Sequential edits to a three-helix minibinder against a toxin from Hymenobacteraceae

The target is a toxin from a member of the bacterial family Hymenobacteraceae; the sequence used may be one domain of the full protein.

Target sequence: MGTEQTRMPFLEEVEEFLKELHFKIGFRDNVFFEDDRLKNRLALAELRDWGYTGQDRIKFIQSLTVANYSEGPKADNQNIPSQGNLWIFGLVIQSQFKKKKKLEYYIKVQLGSPDSNVVCISFHPAESPIQYPKLRSQKATI

The site is mostly helical. Target residues Leu38, Lys39, Arg41, Leu42, Ala45, Glu46, Arg48 and Asp49 lie on helices, joined by Leu103 and Pro125 from strands and Glu127 from a loop. It therefore offers a small greasy surface (the leucines and the alanine) closely surrounded by charges of both signs.

The binder is a 65-residue minibinder, and its starting sequence is as follows.

Starting design: NENMTIPELMRRLIELMEELKEFGADKLVEDIAKEVAPVHSREDLARILRLAIKVAREEIEKKEQ

In silico complex, binder last:
């Protein structure tokens, strides 16, 4: 909490990112998922057990709003400067079957270069509770 | 069995990683070891084992391509 990355974006900046993200995904009709990362592979295997497909991950990303915002923009530590900043969102995903399993997902994306797809670097269950600062700022008491 | 203890789960994970190494999937073995190393709870370890078995089957089946 007090060990903050103090560069909190304004609500309008999150909204603008999401507009660009959703537009680019709709235009490209695709997202590149880094599924060679084991956390993402394990998560996709579990989503399939829950009745989803890999394509459903795109629908989940398209469902994100400012309420799901968690962190970013952050510089990409992979030294890929043309892909833009990293943005992190949280989303609770529930199994489609009668088992009422659900998990909070950690979703990390960047817009990617103009000539390529949006990149989803992370799409897997969170290892610790995700913070939602735009939701928390609205919960100021009174 | 679903009542496996943490030592039993670790044994099964090590066996899985040894089988994958024999198949030449060294990167996957390294990644599994890294994923397991910070795990503290039996539930999380059991989840990782269950899903890692599925991923390992995928790796082996790619050979048929």
């Amino acid at each position: 909490m007090g060990t903050e990355q103090t560069r909190m974006p304004f609500l309008e900046e999150v909204e603008e990112f999401l507009k660009e993200l959703h537009f680019k995904i709709g235009f490209r009709d695709n997202v590149f998922f880094e599924d060679d990362r084991l956390k993402n592979r394990l998560a996709l295997a579990e989503l399939r057990d829950w009745g989803y497909t890999g394509q459903d991950r795109i629908k989940f990303i398209q469902s994100l709003t400012v309420a799901n915002y968690s962190e970013g923009p952050k510089a990409d530590n992979q030294n890929i400067p043309s892909q833009g900043n990293l943005w992190i969102f949280g989303l609770v995903i529930q199994s489609q079957f009668k088992k009422k399993k659900k998990l909070e997902y950690y979703i990390k994306v960047q817009l990617g270069s103009p000539d390529s797809n949006v990149v989803c670097i992370s799409f897997h269950p969170a290892e610790s509770p995700i913070q939602y600062p735009k939701l928390r700022s609205q919960k100021a008491t009174i | 069995n679903e009542n496996m203890t943490i030592p039993e789960l670790m044994r099964r994970l090590i066996e899985l990683m040894e089988e994958l190494k024999e198949f030449g999937a060294d990167k996957l073995v390294e990644d599994i070891a890294k994923e397991v190393a910070p795990v503290h709870s039996r539930e999380d370890l059991a989840r990782i084992l269950r899903l890692a078995i599925k991923v390992a089957r995928e790796e082996i089946e790619k050979k048929e391509q």

Helices 2 and 3 of the binder make the contacts. On helix 2, Asp31 and Ile32 rest against target Leu38, while Glu35 lies along target Lys39 and pairs with its charge, though it also sits near the like-charged target Glu127. On helix 3, Arg47 forms a salt bridge with target Glu46, and Arg50 bridges to both Glu46 and Asp49 of the target. Leu51 covers target Leu42, Ala45 and Glu46. Lys54 pairs with target Asp49, Val55 lies against target Arg41, Glu58 bridges to target Arg41 and Arg48, and Glu59 bridges to target Arg41. Helix 1 makes no lasting contact with the target.

Every structure and every outcome below is computed, not measured, and whether any of these designs really binds is unknown. Each mutant is compared with the current lead, which at the outset is the starting design.

1. His40→Lys/Arg50→Asn changes a loop residue and a helix 3 residue of the binder. The mutant is a better predicted binder than the starting design and becomes the current lead. Position 40 has no lasting target contact with either side chain. At position 50, the arginine's salt bridges to target Glu46 and Asp49 disappear, and the shorter, uncharged asparagine makes no lasting contact in their place. Elsewhere, binder Glu35 now also touches target Leu38. The contacts do not explain the gain, since the clearest change is a loss of charge pairing, and the two edits are not separated. What the result does show is that the Arg50 salt bridges are dispensable in this model.

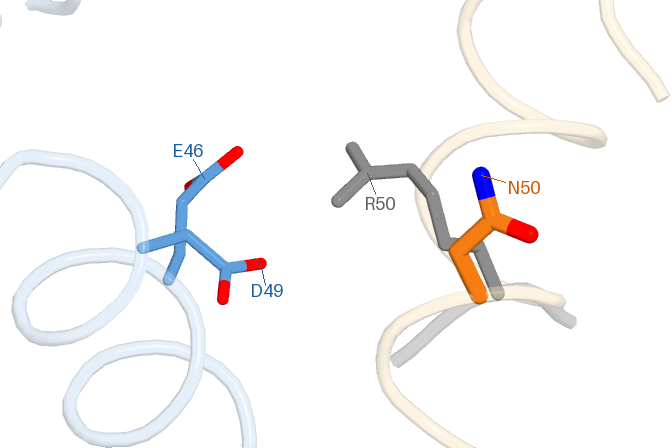
Close-up of Arg50→Asn, with the old side chain in gray, the new one in orange and target residues Glu46 and Asp49 in blue. Dashes in these pictures mark polar contacts in a single prediction; the text counts only contacts that most of the models share.

2. Arg47→Glu/Val55→Ile alters two helix 3 positions that both face the target. This mutant ranks far worse than the current lead, which is kept. In the lead, Arg47 lies against target Glu46 and pairs with its charge, and Val55 rests on target Arg41 and Leu42. With both edits in place, the binder can no longer be placed on the site with any confidence, so there are no new contacts to read. A likely contributor is charge: glutamate at position 47 would face target Glu46 with the same sign. The pair leaves the share of the isoleucine, a modest enlargement, unresolved.

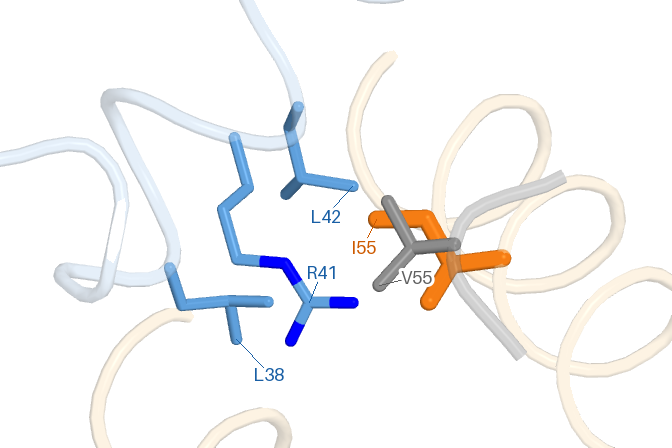
Close-up of Val55→Ile with target residues Leu38, Arg41 and Leu42.

3. Ala25→Leu enlarges a loop residue on the binder. The predicted effect is about neutral, and the current lead stays as it was. Neither alanine nor leucine at position 25 forms a lasting contact with the target. Small shifts appear elsewhere: binder Glu59 now lies against target Arg41, while Val55 loses its touch on target Leu42. The neutral outcome probably reflects the position's distance from the interface, where added greasy bulk has nothing on the target to cover.

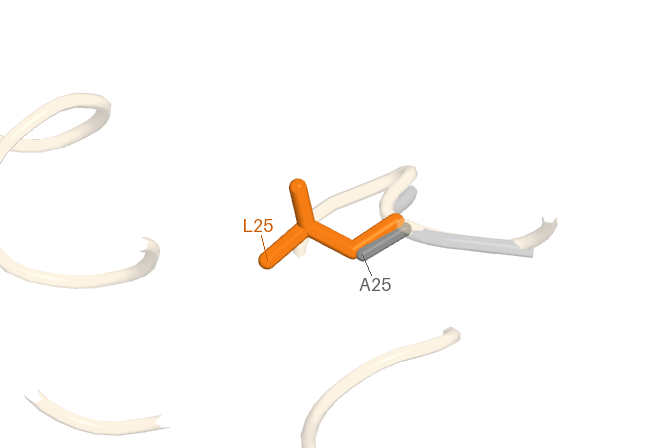
Close-up of Ala25→Leu, where no target residue is close enough to be drawn.

4. Asp31→Gly removes the side chain of a helix 2 residue. The edit is predicted to destabilize the complex strongly, and the current lead is retained. Asp31 rests against target Leu38 in the lead; glycine leaves only a marginal contact there, and binder Val55 also loses target Leu42. Because glycine both lacks a side chain and loosens helices, the likely cost combines lost contact with a less firmly held helix 2. The two effects cannot be told apart from this mutant.

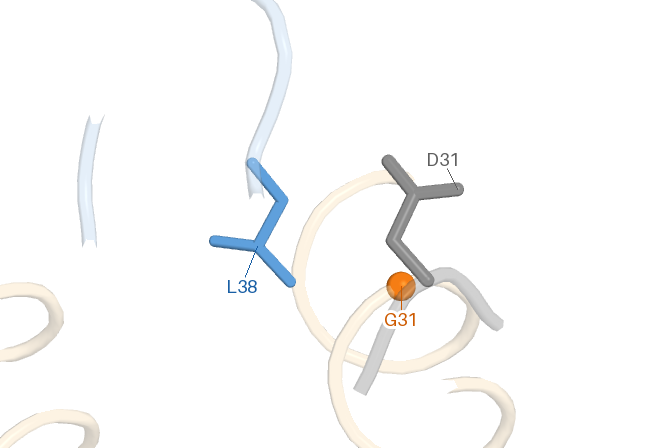
Close-up of Asp31→Gly with target residue Leu38.

5. Glu35→Arg/Leu51→Gln places one edit on helix 2 and one on helix 3. The mutant scores far below the current lead, which carries on unchanged. In the lead, Glu35 touches target Leu38 and Lys39 and forms a salt bridge with Lys39, despite the nearby like charge of target Glu127. Leu51 covers target Leu42, Ala45 and Glu46. No trustworthy placement survives the two edits. The chemistry is unfavorable on both counts, since arginine would bring a positive charge toward target Lys39 and glutamine would put a polar group where a greasy one sat, but the pair does not show which matters more.

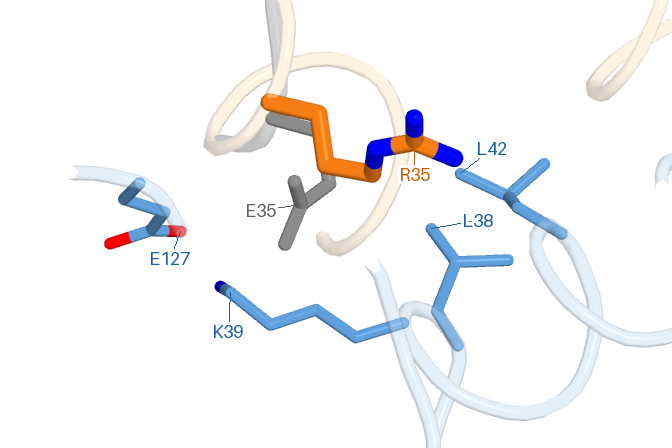
Close-up of Glu35→Arg, laid onto the earlier design's pose, with target residues Leu38, Lys39, Leu42 and Glu127.

6. Met10→Leu swaps one greasy side chain for another on helix 1. The mutant ranks level with the current lead and does not replace it. Position 10 has no lasting target contact before or after the edit, and no contact elsewhere in the interface changes. A conservative exchange away from the target would be expected to matter little, and that is what the model returns.

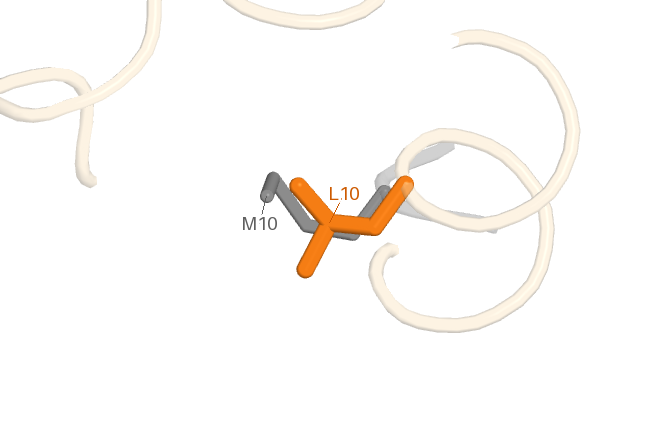
Close-up of Met10→Leu, where no target residue is close enough to be drawn.

7. Glu22→Lys reverses the charge of a helix 1 residue. Here the predicted effect is positive, and the mutant becomes the current lead, carrying Lys22 together with Lys40 and Asn50. Neither glutamate nor lysine at position 22 forms a lasting contact with the target. The interface itself rearranges slightly: binder Glu35 now reaches target Leu42, whereas Leu51 gives up that residue and Glu58 loses its salt bridge with target Arg48, keeping the one with Arg41. This mixture of gain and loss does not account for the improvement, and its cause remains open.

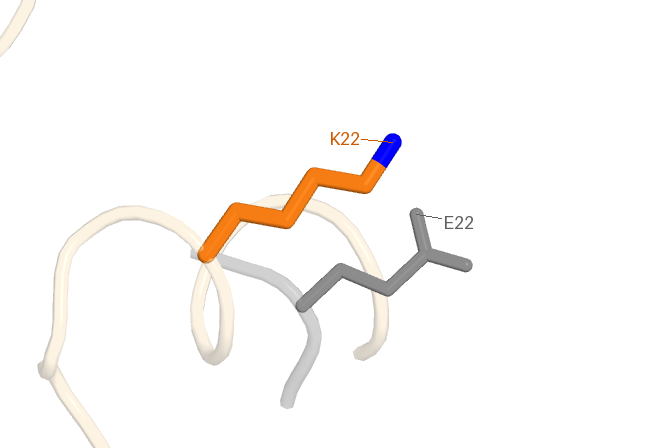
Close-up of Glu22→Lys, where no target residue is close enough to be drawn.

8. Glu19→Ile/Ala52→Ser combines a helix 1 edit with one on helix 3. The mutant is a poorer predicted binder, so the current lead holds. Position 19 makes no lasting target contact in either form, and position 52 only grazes target Leu42, as alanine or as serine. Around them, Leu51 regains target Leu42 and Glu58 regains its bridge to target Arg48, but Glu35 and Val55 both lose Leu42. One possible reason is that serine's polar group suits the surface of Leu42 less well than alanine does. The edits come together, however, and the fault could equally lie with the isoleucine.

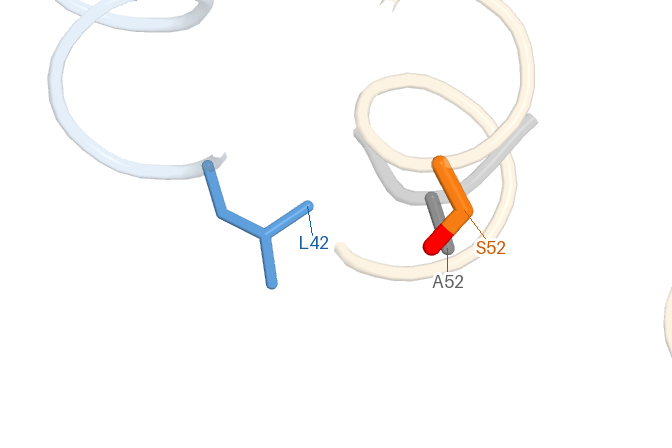
Close-up of Ala52→Ser with target residue Leu42.

9. Arg47→His/Ala52→Asp changes two helix 3 positions. It ranks far worse than the current lead, which remains in place. Before the edits, Arg47 both covers target Glu46 and pairs with its charge, while Ala52 lightly brushes target Leu42. Afterward, the model gives no reliable placement of the binder. Histidine is shorter than arginine and carries a weaker positive charge, and aspartate would set a charge beside a greasy leucine. Either could contribute, and this mutant cannot divide the blame.

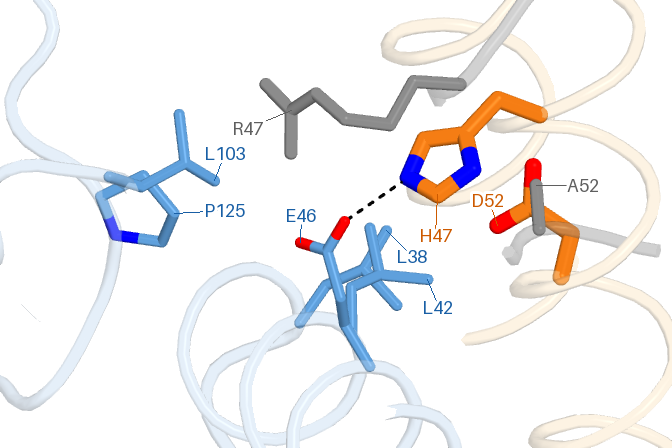
Close-up of Arg47→His and Ala52→Asp with target residues Leu38, Leu42, Glu46, Leu103 and Pro125.

10. Asp31→Tyr/Glu58→Gln pairs a helix 2 edit with a helix 3 edit. The mutant is predicted to destabilize the complex by a wide margin, and the current lead is kept. Asp31 rests on target Leu38, and Glu58 forms a salt bridge with target Arg41. The edited binder has no dependable pose from which to read contacts. Glutamine has no charge to offer Arg41, and tyrosine is much bulkier than aspartate, so both edits are plausible causes. Glycine has already failed alone at position 31, but that does not establish the effect of tyrosine.

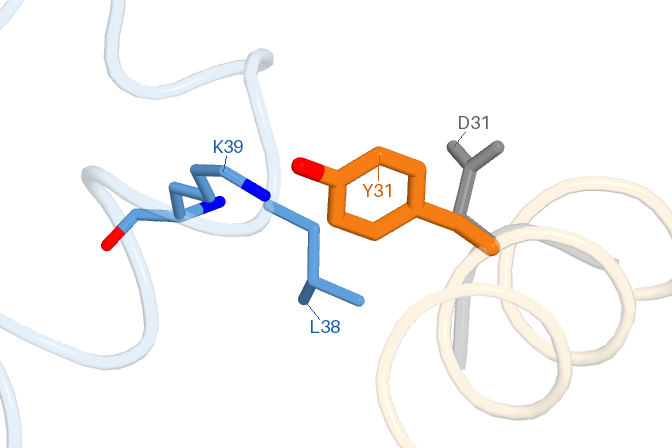
Close-up of Asp31→Tyr, laid onto the earlier design's pose, with target residues Leu38 and Lys39.

11. Leu28→Glu/Glu59→Lys introduces a charge on helix 2 and reverses one on helix 3. It falls far below the current lead, which is unchanged. Leu28 has only light contact with target Leu38 and Arg41, while Glu59 forms a salt bridge with Arg41. The modelled interface is lost with both edits present. Lysine at position 59 would meet target Arg41 with the same charge, which is a reasonable inference for part of the penalty. The contribution of the glutamate at position 28 is not isolated.

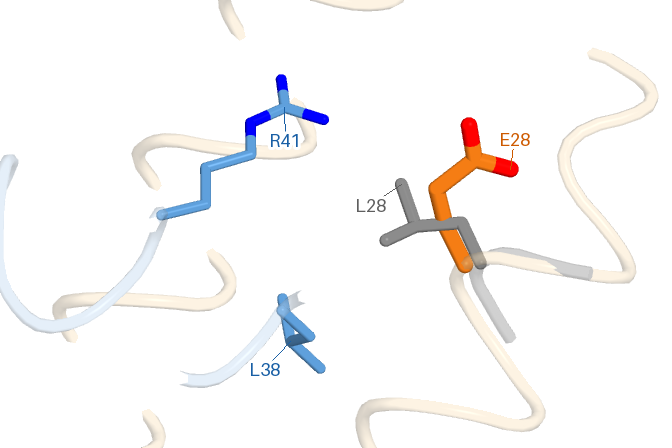
Close-up of Leu28→Glu, laid onto the earlier design's pose, with target residues Leu38 and Arg41.

12. Arg47→Lys keeps the positive charge at this helix 3 position but changes the side chain that carries it. Even so, the mutant scores far below the current lead and is not adopted. Lysine retains the salt bridge with target Glu46 yet loses the broader contact that arginine makes along that residue. Elsewhere, Leu51 gains target Leu42 and Glu58 gains a bridge to target Arg48, but Glu35 loses both its salt bridge with target Lys39 and its touch on Leu42. The inference is that charge alone is not enough at position 47, and that arginine's larger, flatter end group also counts.

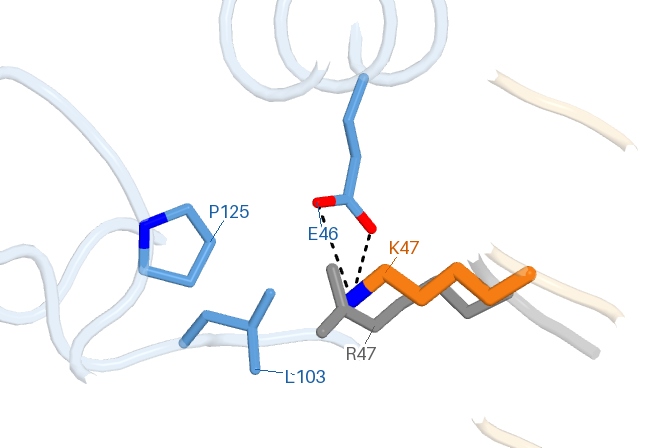
Close-up of Arg47→Lys with target residues Glu46, Leu103 and Pro125.

13. Leu51→Ser replaces a large greasy side chain on helix 3 with a small polar one. The mutant ranks worse than the current lead, which continues. Leu51 lies over target Ala45 and Glu46; serine touches target Leu42 instead. Binder Lys54 gains contact along target Asp49, but Asp31 loses target Leu38. The likely reason is the loss of greasy surface over Ala45. This edit tests the position by itself, which the earlier glutamine mutant did not.

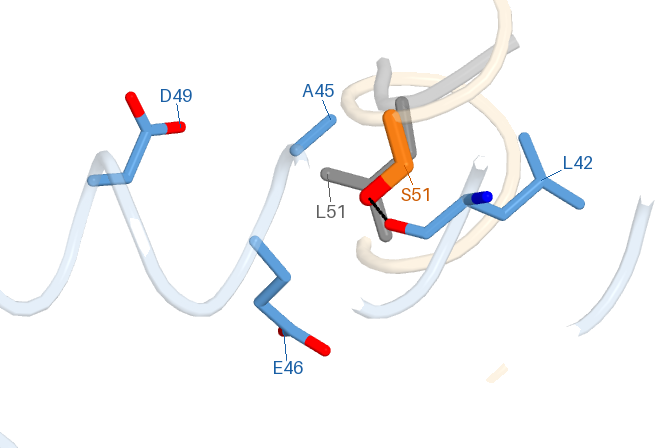
Close-up of Leu51→Ser with target residues Leu42, Ala45, Glu46 and Asp49.

14. Arg47→Leu/Val55→Phe puts two greasy side chains on helix 3. The predicted effect is strongly negative, and the current lead stands. Arg47 supplies contact and a salt bridge to target Glu46, and Val55 covers target Arg41 and Leu42. Once both are changed, the binder's position on the target is no longer predicted with confidence. Leucine cannot pair with the charge of Glu46, a probable part of the loss. Phenylalanine is much larger than valine and may also fit badly, but its effect is not separated.

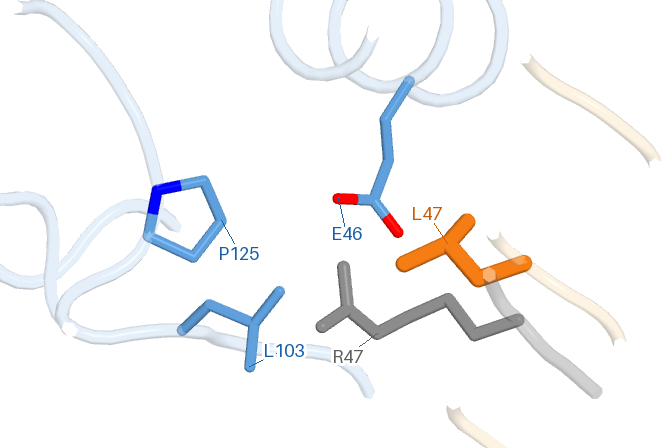
Close-up of Arg47→Leu, laid onto the earlier design's pose, with target residues Glu46, Leu103 and Pro125.

15. Ala52→Arg places a long, charged side chain at a small helix 3 position. This mutant is a far poorer predicted binder than the current lead, which is retained. Alanine only skims target Leu42, but it does so close to the center of the contact surface. With arginine there, the model finds no dependable placement. Size is the simplest inference: a position that tolerates alanine beside the target may have no room for so long a side chain.

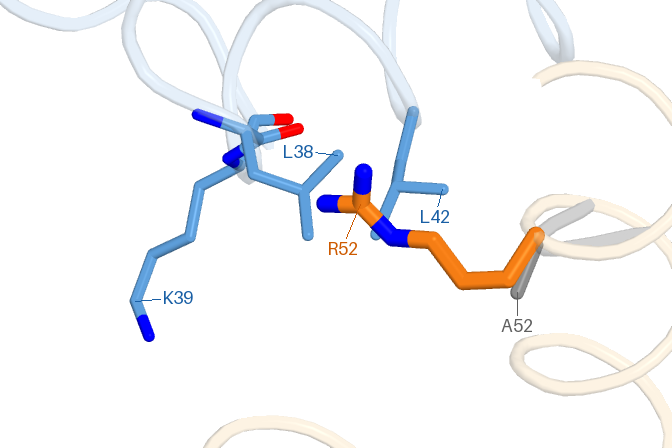
Close-up of Ala52→Arg, laid onto the earlier design's pose, with target residues Leu38, Lys39 and Leu42.

16. Phe23→Tyr adds a hydroxyl group to an aromatic residue on helix 1. The mutant performs about as well as the current lead and is not carried forward. Neither ring forms a lasting contact with the target. The only change at the interface is that binder Lys54 now lies along target Asp49, with no evident benefit. The two side chains are similar in size and both aromatic, so a near-neutral result away from the target is unsurprising.

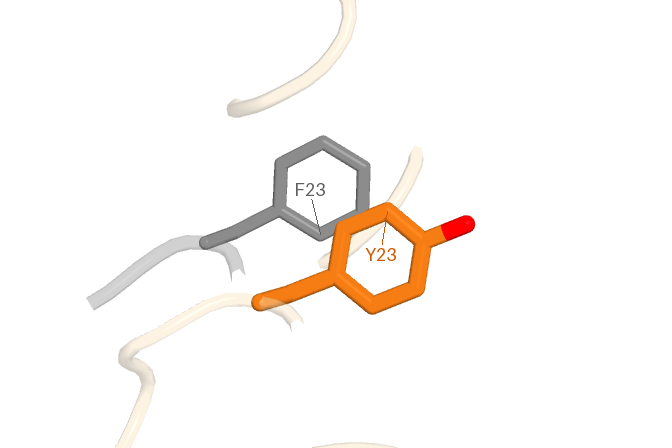
Close-up of Phe23→Tyr, where no target residue is close enough to be drawn.

17. Glu59→Trp exchanges an acid on helix 3 for a large aromatic residue. It ranks far worse, leaving the current lead in place. Glu59 forms a salt bridge with target Arg41, whereas tryptophan makes no lasting contact. The edit also removes a like-charge approach between binder Lys62 and target Arg41, a change that might have been expected to help. The likely reason for the penalty is the missing negative charge opposite Arg41, which the added aromatic surface does not replace.

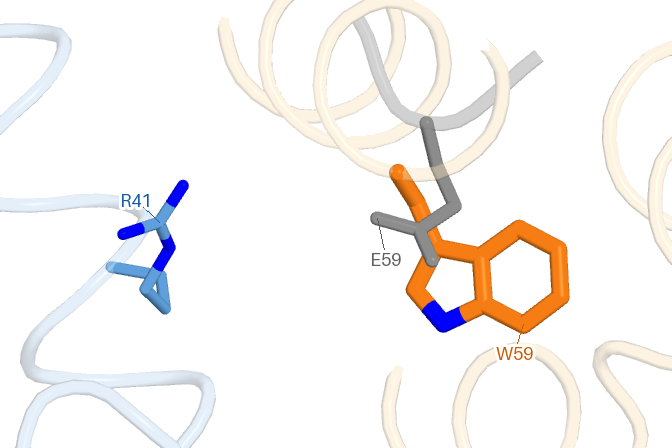
Close-up of Glu59→Trp with target residue Arg41.

18. Glu35→Phe/Val55→His edits one contact residue on each of helices 2 and 3. The mutant is predicted to destabilize the complex severely, and the current lead remains. Glu35 touches target Leu38, Lys39 and Leu42 and bridges to Lys39, with target Glu127 nearby as a like charge. Val55 covers target Arg41 and Leu42. Neither set of contacts can be traced after the edits, because the pose is no longer reliable. Phenylalanine could suit the leucines but cannot pair with Lys39, and histidine is more polar than valine; how much each costs is unresolved.

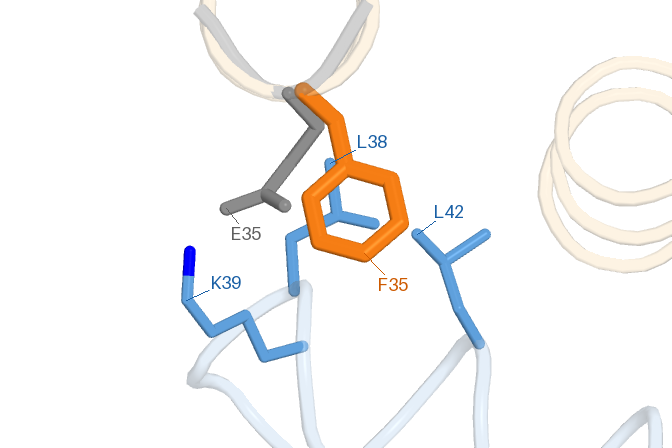
Close-up of Glu35→Phe, laid onto the earlier design's pose, with target residues Leu38, Lys39 and Leu42.

19. Glu35→Lys reverses the charge at the same helix 2 position, this time alone. The result is again far below the current lead, and the edit is dropped. The lead's glutamate touches target Leu38, Lys39 and Leu42 and forms the salt bridge with Lys39; with lysine, no confident placement is left to examine. The probable cause is repulsion between two lysines. Any relief from removing the like charge near target Glu127 is evidently too small to compensate in the model.

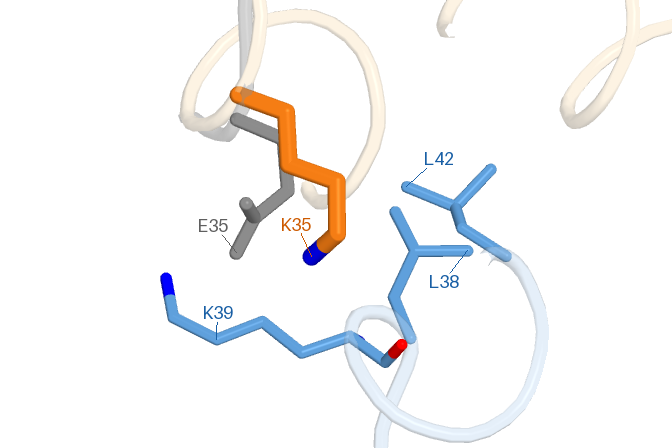
Close-up of Glu35→Lys, laid onto the earlier design's pose, with target residues Leu38, Lys39 and Leu42.

The best design overall is therefore the mutant from paragraph 7, which differs from the starting design by Glu22→Lys, His40→Lys and Arg50→Asn. It ranks far better than the starting design, and its interface is predicted with confidence.

Final design: NENMTIPELMRRLIELMEELKKFGADKLVEDIAKEVAPVKSREDLARILNLAIKVAREEIEKKEQ

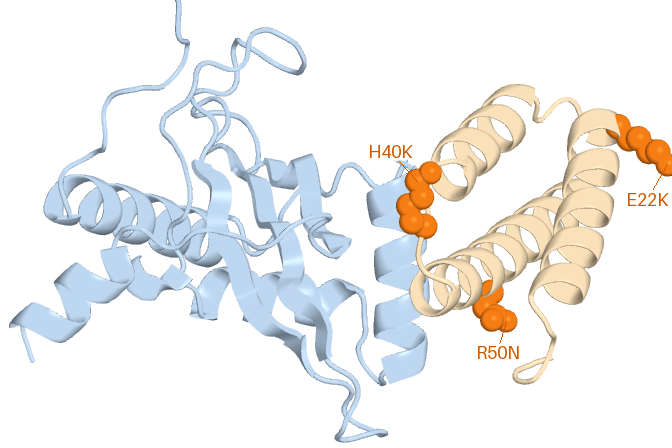
The whole final complex, with the target in pale blue, the binder in pale orange and the side chains that differ from the start shown as orange spheres.

What this target wants from a binder, as far as the predictions go, is a matching set of charges around a small greasy center. Position 35 favors an acid that can pair with target Lys39 while lying against Leu38 and Leu42; lysine alone is heavily penalized there, and arginine and phenylalanine fail in pairs. Position 47 favors arginine specifically, set against target Glu46. Even lysine is much poorer, and glutamate, histidine and leucine all fail in company with other edits. Position 59 favors glutamate opposite target Arg41, as the tryptophan edit shows by itself. Glu58 appears to serve the same arginine, but its only edit is paired, so its importance is less certain.

In the greasy center, position 51 favors leucine over target Ala45 and Glu46, with serine predicted to be worse. Position 52 favors a small side chain: arginine is strongly disfavored, while the serine and aspartate results are clouded by their partner edits. Valine at position 55 is the best choice seen beside target Arg41 and Leu42, although isoleucine, phenylalanine and histidine were never tried there alone. Asp31 should keep its side chain near target Leu38, since glycine is costly. Ile32 and Lys54 also make contacts, with target Leu38 and Asp49 respectively, but neither was edited, so their value is untested.

The predictions favor avoiding same-sign charges opposite Lys39, Glu46 and Arg41 of the target, and avoiding bulk at position 52. They also caution against counting salt bridges as a measure of quality, because the lead improved when Arg50 and its two bridges were lost. Away from the interface, conservative or modest edits at positions 10, 23 and 25 change little, yet Glu22→Lys helps without touching the target. Such positions are worth sampling, even when the contacts cannot say why one choice is preferred.